# A nanobody interface with a Sutterellaceae MmcQ/YjbR family DNA-binding protein

This site mixes acidic side chains, exposed backbone and small hydrophobic patches, mostly on loops. A binder has to cover the nonpolar surface while compensating the polar groups for the water they lose. The target is a MmcQ/YjbR family DNA-binding protein from Sutterellaceae, possibly one domain of it, and the binder is a nanobody. All structures and binding changes here are computed by a model, not measured.

Target sequence: MIREDFFRMILDRFGIEPDYPFAGDFVTAVFRRKDNLKWFAIVMSVDAKKLKIGEYGELDIVNLKCTDEDREALSQTEVVLPAYHMNKKRWLSVILDEQEDFDEKLSELVQKSFNLTASQKKKSKLKTQSVVR

Starting nanobody: QLQLVETGGGLVKPGGSLRLSCVVSGMLVSLFARAWVRQAPGKELEWVSDIRQRFGKIYYADSVKGRFTISTDNAKNTLYLQMSSLKPEDTAVYYCARRSLDEPGDYAYWGQGTQVTVSS

Backbone model:
């Protein structure tokens, strides 16, 4: 699944368009939940050397939030890498290229990342107002 | 475009040697598991060798072990099969392939094949 197909899949499945939150960077695309604005997918272009997979030039990846179980189960999968730029305990990276035989699994991982970002912590912020006096 | 192109086949006498090449474009040879498979006339596909370079693993079918060597040149994005001590039983069309990521035991992408003929 290439970058453009990934964007279409997100739009079709979640109704969410990419956001480009970094000034001057029109390549790094962020997908946010509408309800809490948390990031559940980050698409980047990264030099293969920075990914420690050899010399090839730029590759597209997507960072997704994951469980320990998925990270372990996918550790021997060639298109799955330790997370780039994100917390490696909570995220993983998937290569986005012209190969399509991982697409169904990638869609499952996206849904899991979306579900994992549904946590709410708003109510803990309101308790600090009552501490004074 | 994703492409796999095999070259290096030909006619060789028993005991001879050949080196097959598979030039890969649209993906990194070092990133994905790569295989050589072959098909003799009227026979099923036969797995020959795998390399999983990212994980440091190489595998050979028993029928070729000690005679064939799989390797890569990452700068040329090329997979090789060095064949030595060739036998008439090695006569086949040889394909460069990548194993499927979601259906173990299947191959997702193929080259056109290159003919190897071992004959007196």
């Amino acid at each position: 699944m290439i970058r453009e197909d990934f964007f279409r899949m997100i739009l079709d499945r979640f109704g969410i368009e990419p956001d480009y939150p970094f000034a001057g960077d029109f390549v790094t695309a962020v997908f946010r939940r509408k309800d809490n604005l948390k990031w559940f997918a980050i698409v980047m272009s990264v030099d293969a050397k920075k990914l420690k997979i050899g010399e090839y030039g730029e590759l597209d990846i997507v960072n997704l939030k994951c469980t320990d179980e998925d990270r372990e189960a996918l550790s021997q999968t060639e298109v799955v890498l330790p997370a780039y730029h994100m917390n490696k305990k909570r995220w993983l990276s998937v290569i986005l290229d012209e190969q399509e035989d991982f697409d169904e699994k990638l869609s499952e991982l996206v849904q899991k990342s979306f579900n994992l970002t549904a946590s709410q912590k708003k109510k803990s912020k309101l308790k600090t107002q009552s501490v004074v006096r | 475009q994703l492409q796999l192109v095999e070259t290096g086949g030909g006619l060789v006498k028993p005991g001879g040697s050949l080196r097959l090449s598979c030039v890969v474009s649209g993906m990194l040879v070092s990133l994905f598991a790569r295989a050589w498979v072959r098909q003799a006339p009227g026979k099923e596909l036969e797995w020959v060798s795998d390399i999983r370079q990212r994980f440091g693993k190489i595998y050979y079918a028993d029928s070729v072990k000690g005679r064939f060597t799989i390797s890569t040149d990452n700068a040329k994005n090329t997979l090789y099969l060095q064949m030595s001590s060739l036998k008439p039983e090695d006569t086949a069309v040889y394909y460069c392939a990548r194993r499927s990521l979601d259906e173990p035991g299947d191959y997702a992408y193929w080259g056109q094949g290159t003919q190897v003929t071992v004959s007196s």

Numbering is sequential along each chain and follows no antibody scheme. Every mutation is in the binder. Each trial is compared with the baseline, the best design so far, and its mutations carry forward only if it ranks higher.

## The CDR2 edge and the hydrophobic contacts

Trial 1 puts glutamine in place of Phe55, a CDR2 residue lying against target Gln76 and Glu78. Predicted affinity decreases. The variant cannot be placed reliably on the target, but a flat ring probably covers this loop better than a flexible amide does.

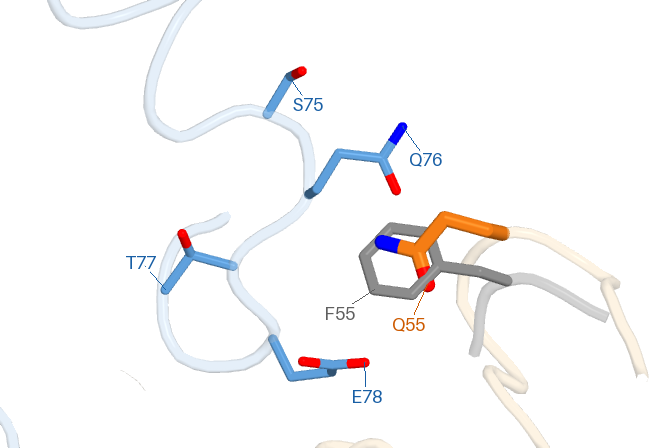
Glutamine (orange) in place of binder Phe55 (gray), with target Ser75 to Glu78 in blue. Dashes in these pictures mark polar contacts in a single prediction; the text counts only contacts that most of the models share.

Trial 2 combines tryptophan in place of Leu28 with lysine in place of Leu101. In CDR1, Leu28 touches target Tyr56. In CDR3, Leu101 rests against target Val79, Asp101 and Phe102, and its backbone hydrogen-bonds to that aspartate. The pair ranks lower. No dependable pose emerges, and either extra bulk at 28 or a charge on the hydrophobic patch could be responsible.

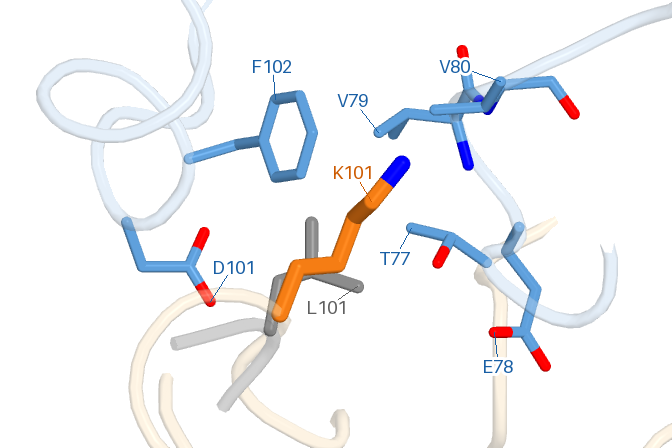
Lysine in place of binder Leu101, overlaid on the baseline pose near target Val79, Asp101 and Phe102.

## CDR1, CDR3 and the acidic stretch

Trial 3 places tyrosine in place of Phe32, whose ring contacts target Glu78, Val79 and Gln99. The result is a predicted gain, and Tyr32 joins the baseline. The ring still meets target Val79 and Gln99, and a new hydrogen bond to target Asp97 likely explains the benefit. Elsewhere, binder Arg54 gains packing against target Ile53, Glu78 and Leu81, while binder Tyr109 loses its hold on target Gln99 and Glu100.

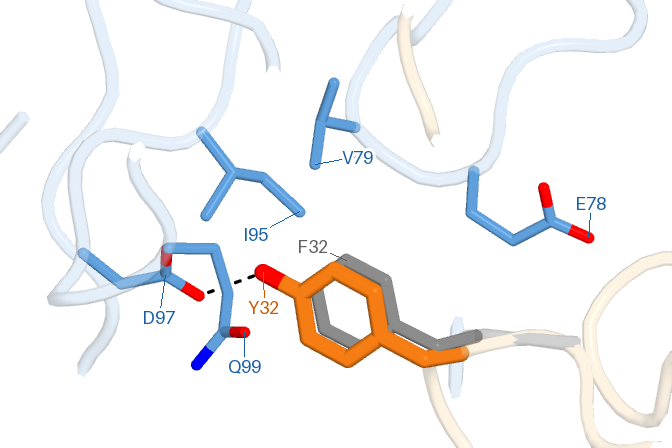
Tyrosine in place of binder Phe32, with target Val79, Asp97 and Gln99.

Trial 4 tests tyrosine in place of Asp102, which sits near the like charge of target Glu104. Predicted affinity decreases sharply. With no trustworthy pose the cause is unclear, though removing the negative charge is evidently not enough.

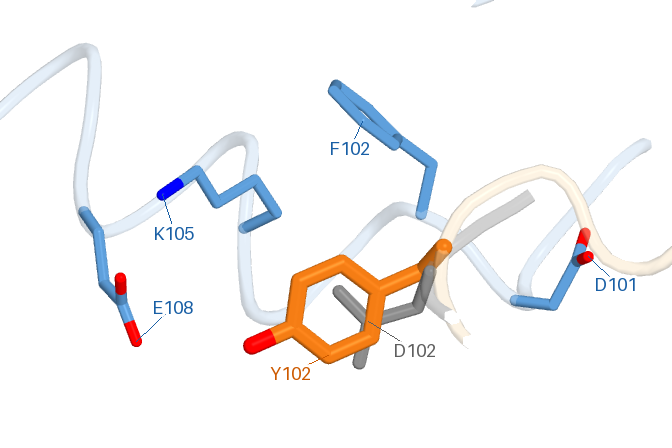
Tyrosine in place of binder Asp102, with target Asp101, Phe102 and Lys105.

Trial 5 has lysine in place of Tyr32 and histidine in place of Arg52. The tyrosine touches target Val79 and Gln99 and bonds to Asp97, while the arginine forms a salt bridge with target Glu78 and a hydrogen bond to the Gln76 backbone. This variant ranks far lower. Its placement is uncertain, but lysine probably cannot replace the ring's packing, and histidine lacks arginine's reach and steady charge.

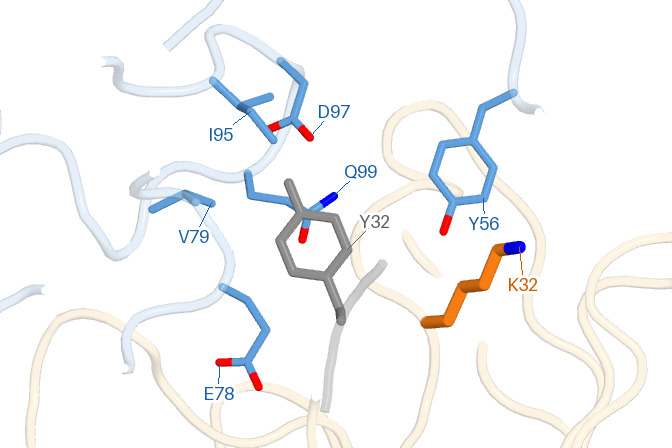
Lysine in place of binder Tyr32, overlaid on the baseline pose near target Val79, Asp97 and Gln99.

Trial 6 brings phenylalanine in place of Gly26, methionine in place of Ser30 and arginine in place of Asp102. The glycine backbone bonds to target Gln99, the serine touches and bonds to target Tyr56, and the aspartate lies near target Glu104. Predicted affinity increases greatly, and all three carry forward. Binder Arg102 lies against target Asp101, whereas the methionine only grazes Tyr56 and the phenylalanine finds no lasting partner. Binder Leu28 now reaches target Leu59 and Asp97, and binder Lys57 bonds to target Gln76, although binder Arg54 loses some packing. Better charge matching and a resettled CDR1 may both contribute.

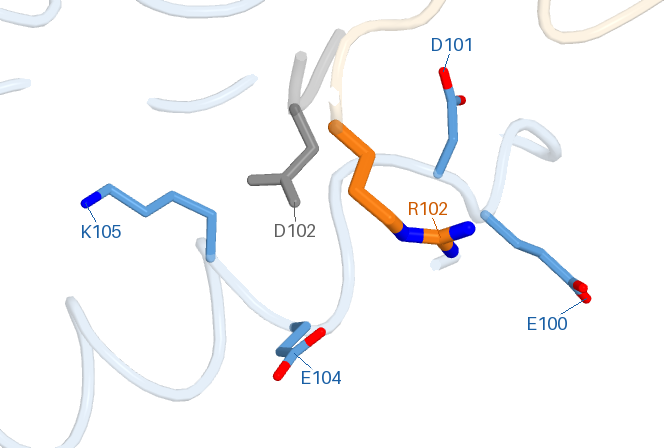
Arginine in place of binder Asp102, with target Glu100, Asp101 and Glu104.

Trial 7 uses isoleucine in place of Leu31, asparagine in place of Tyr32 and histidine in place of Arg102. On the target, the leucine contacts Ile53 and Tyr56, the tyrosine Val79, Asp97 and Gln99, and the arginine Asp101. A large predicted loss follows. The isoleucine keeps only target Tyr56, the asparagine bonds to that same residue, and the histidine skims target Asp101 and Lys105. Losing the tyrosine's contacts is a plausible cause, though it is not isolated.

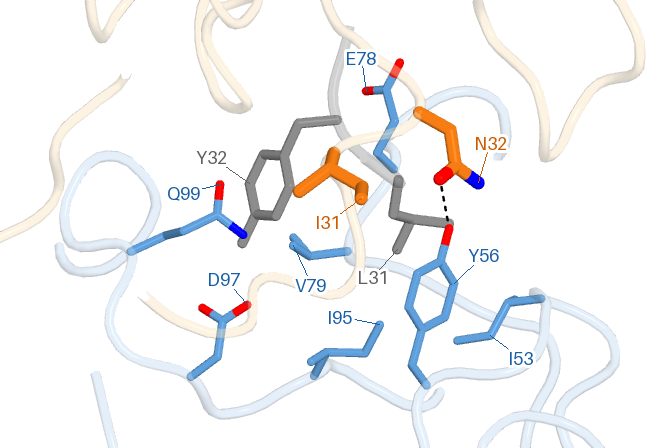
Isoleucine in place of binder Leu31 and asparagine in place of Tyr32, with target Ile53, Tyr56, Val79 and Asp97.

Trial 8 pairs phenylalanine in place of Met27 with serine in place of Leu28. Both old residues touch target Tyr56, and the leucine also meets target Leu59 and Asp97. The combination is predicted to be strongly deleterious. The model settles on no pose, but serine may be too small and polar to cover the leucine's patch.

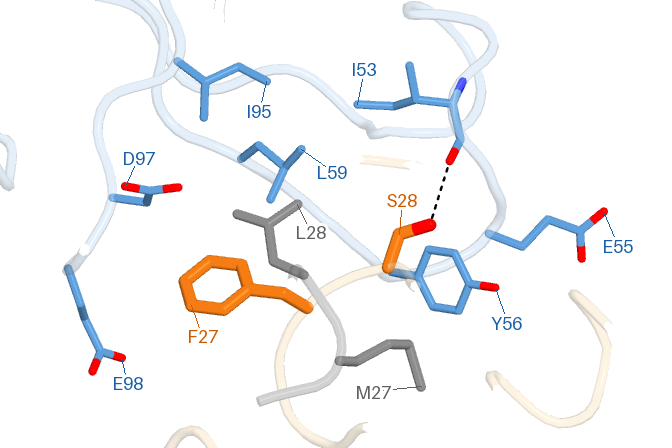
Phenylalanine in place of binder Met27 and serine in place of Leu28, with target Tyr56, Leu59 and Asp97.

## CDR2 and the loop around target Glu78

Trial 9 sets asparagine in place of Met27, a neighbor of target Tyr56, and valine in place of Arg54. That arginine leans on target Glu78 and hydrogen-bonds to the backbone of Thr77, Glu78 and Val80. The design ranks far lower. Its contacts cannot be assigned, but valine's side chain makes no hydrogen bonds, which may account for part of the loss.

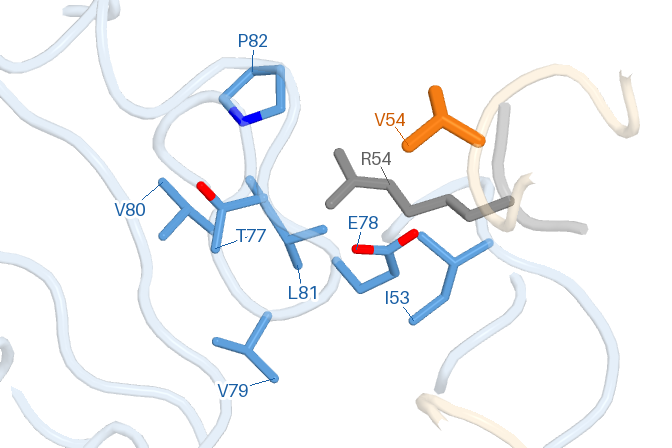
Valine in place of binder Arg54, overlaid on the baseline pose near target Thr77, Glu78 and Val80.

Trial 10 introduces aspartate in place of Phe55, which covers target Gln76 to Glu78, and glutamine in place of Arg102, which touches target Asp101. Predicted affinity decreases steeply. No reliable complex results, perhaps because both mutations make the binder more negative opposite acidic residues.

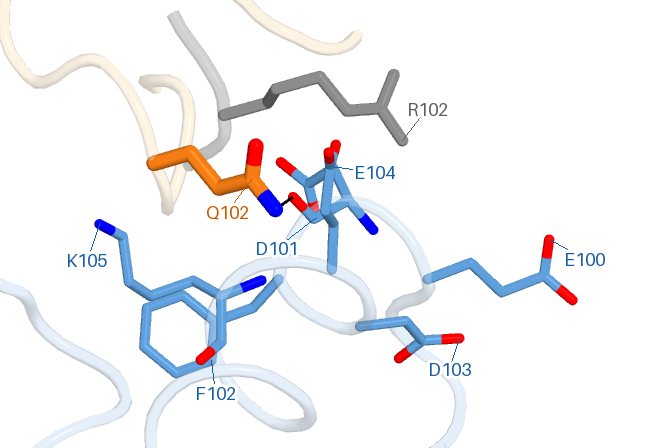
Glutamine in place of binder Arg102, with target Glu100, Asp101 and Glu104.

Trial 11 puts asparagine in place of Arg54, the partner of the target backbone at Thr77, Glu78 and Val80. This single mutation gives a large predicted loss. Although the pose is unresolved, the result suggests that polarity alone is insufficient and that arginine's length and charge matter.

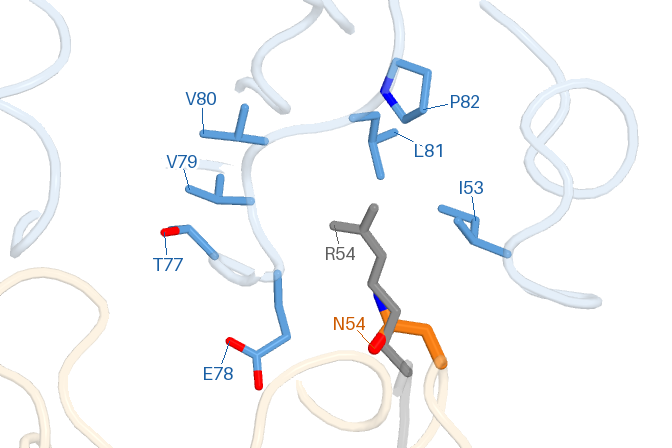
Asparagine in place of binder Arg54, with target Thr77 to Pro82.

Trial 12 combines tyrosine in place of Leu28, valine in place of Arg54 and serine in place of Tyr109. On the target, the leucine meets Tyr56, Leu59 and Asp97, the arginine holds the backbone around Glu78, and the old tyrosine brushes Gln99. Together they are predicted to be strongly deleterious. Binder Tyr28 keeps the leucine's partners and adds target Ile95, but the valine merely rests on target Glu78, and binder Lys57 and Arg102 lose contacts. The missing backbone bonds are the likeliest cause, consistent with trials 9 and 11.

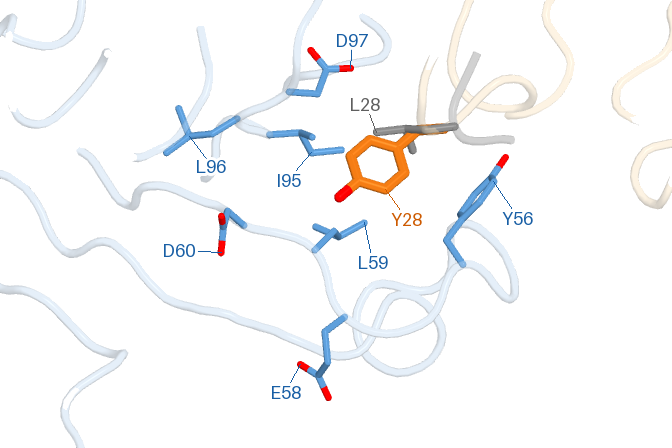
Tyrosine in place of binder Leu28, with target Tyr56, Leu59, Ile95 and Asp97.

## CDR3 beside target Asp101

Trial 13 has lysine in place of both Arg99 and Arg102, which respectively graze and lie against target Asp101. The variant ranks higher and becomes the baseline. Binder Lys99 remains peripheral, while Lys102 forms a salt bridge with target Glu104. That pairing may explain the gain, although binder Phe26 also picks up target Glu98 and binder Arg54 regains target Leu81.

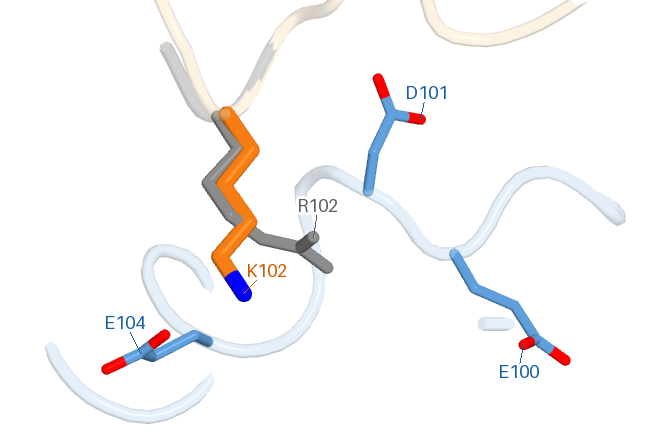
Lysine in place of binder Arg102, with target Glu100, Asp101 and Glu104.

Trial 14 tests arginine in place of Ser100, which has only glancing contact with target Asp101. The predicted loss is large. The arginine is just as marginal, and binder Leu2 loses contact with target Gln99. These small changes do not explain the result.

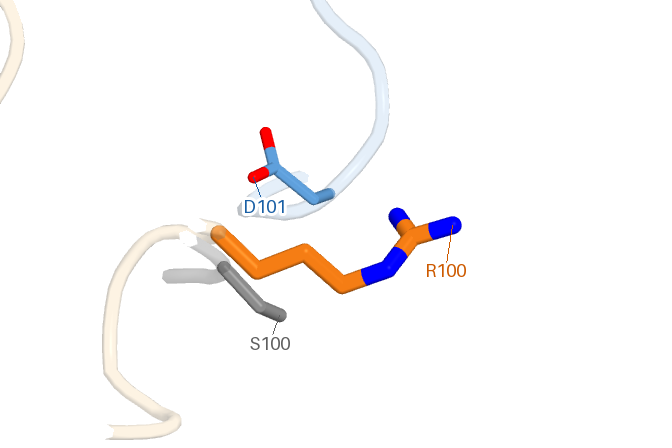
Arginine in place of binder Ser100, with target Asp101.

Trial 15 repeats arginine in place of Ser100, near target Asp101, and adds aspartate in place of Lys102, the salt-bridge partner of target Glu104. Predicted affinity increases, and both mutations are kept. The arginine still hardly reaches the target, while the aspartate fits against target Asp101 and Phe102 despite the like charge. Comparison with trial 14 shows that aspartate makes the difference when binder Arg100 is present. The contacts do not show why, though charge balance within CDR3 is one possibility.

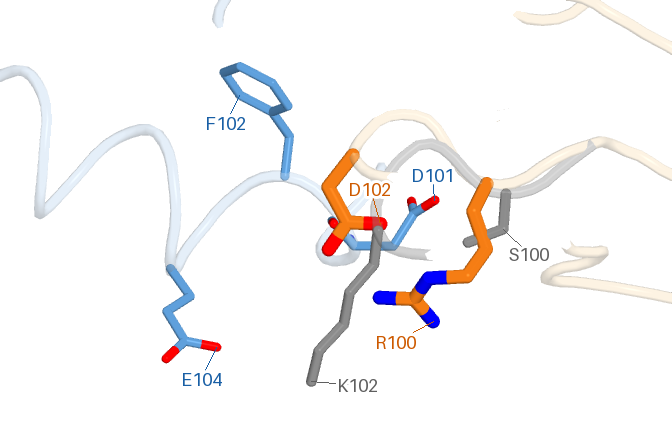
Arginine in place of binder Ser100 and aspartate in place of Lys102, with target Asp101, Phe102 and Glu104.

## The salt bridges to target Asp101 and Glu78

Trial 16 uses asparagine in place of Phe26, which touches target Glu98, and tyrosine in place of Arg98, which bonds to target Gln99 and pairs with Asp101. The variant ranks far lower. It has no credible pose, but tyrosine cannot supply the salt bridge, and losing the ring at 26 may add to the cost.

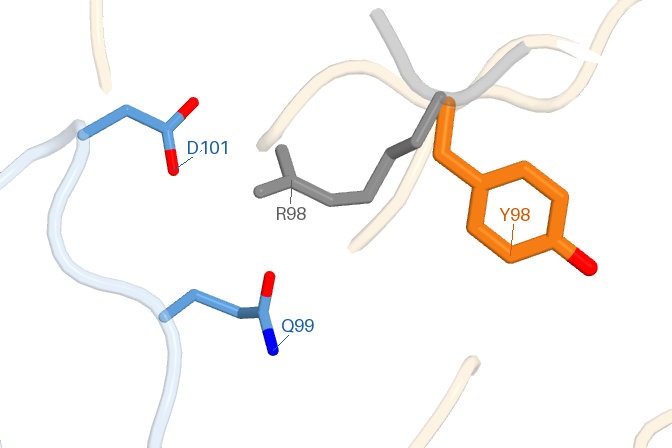
Tyrosine in place of binder Arg98, overlaid on the baseline pose near target Gln99 and Asp101.

Trial 17 puts histidine in place of Arg52 and phenylalanine in place of Gln53. The arginine engages target Glu78 and the Gln76 backbone, and the glutamine skims target Tyr56. Predicted affinity decreases markedly. The histidine scarcely reaches Glu78, the phenylalanine stays peripheral, and binder Leu2, Leu28 and Val29 lose contacts. A new backbone bond from binder Ala33 to target Glu78 apparently cannot make up for these losses.

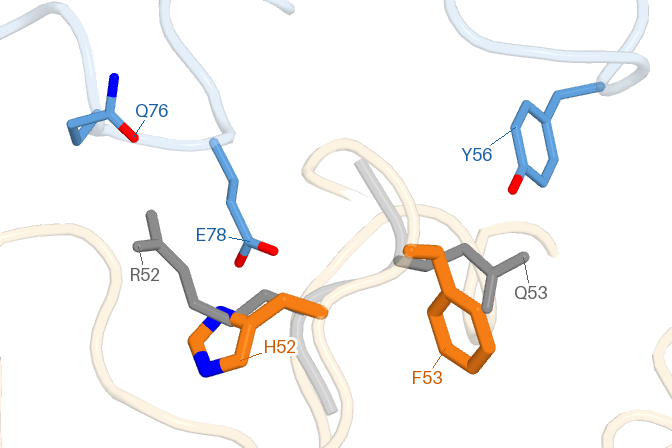
Histidine in place of binder Arg52 and phenylalanine in place of Gln53, with target Tyr56, Gln76 and Glu78.

## The whole interface

The best design comes from trial 15. It ranks far higher than the start, and its interface is predicted with confidence. It differs from the start by Phe26, Met30, Tyr32, Lys99 and Arg100, with position 102 back at aspartate.

Final nanobody: QLQLVETGGGLVKPGGSLRLSCVVSFMLVMLYARAWVRQAPGKELEWVSDIRQRFGKIYYADSVKGRFTISTDNAKNTLYLQMSSLKPEDTAVYYCARKRLDEPGDYAYWGQGTQVTVSS

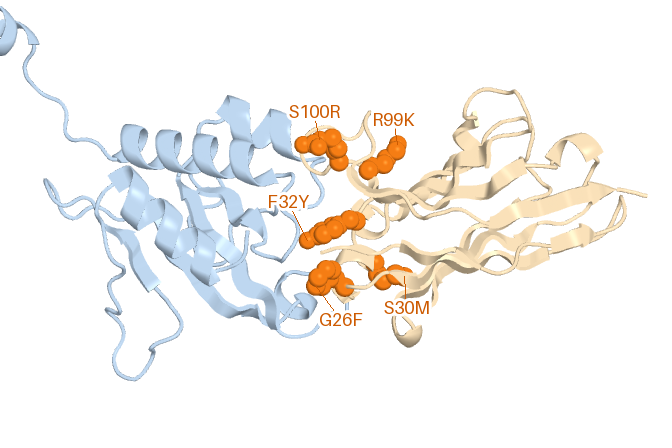
The final complex, with the target pale blue, the binder pale orange and side chains that differ from the start as orange spheres.

The predictions favor a binder that combines long, positive side chains with hydrophobic cover. Binder Arg54 bonds to the target backbone around Glu78, while binder Arg52 and Arg98 pair with target Glu78 and Asp101. Of these three, only Arg54 is tested alone. Tyrosine suits binder position 32, where it covers target Val79 and bonds to Asp97, and phenylalanine suits 55. Leucines at 28, 31 and 101 cover the nonpolar surface around target Ile53, Tyr56, Leu59 and Phe102.

The predictions disfavor variants that shorten those arginines or put small polar or charged residues at the packing positions. They also give no general reward for positive charge on this acidic site. Binder positions 100 and 102 are best chosen together, since arginine at 100 is favored with aspartate at 102 and strongly disfavored with lysine there.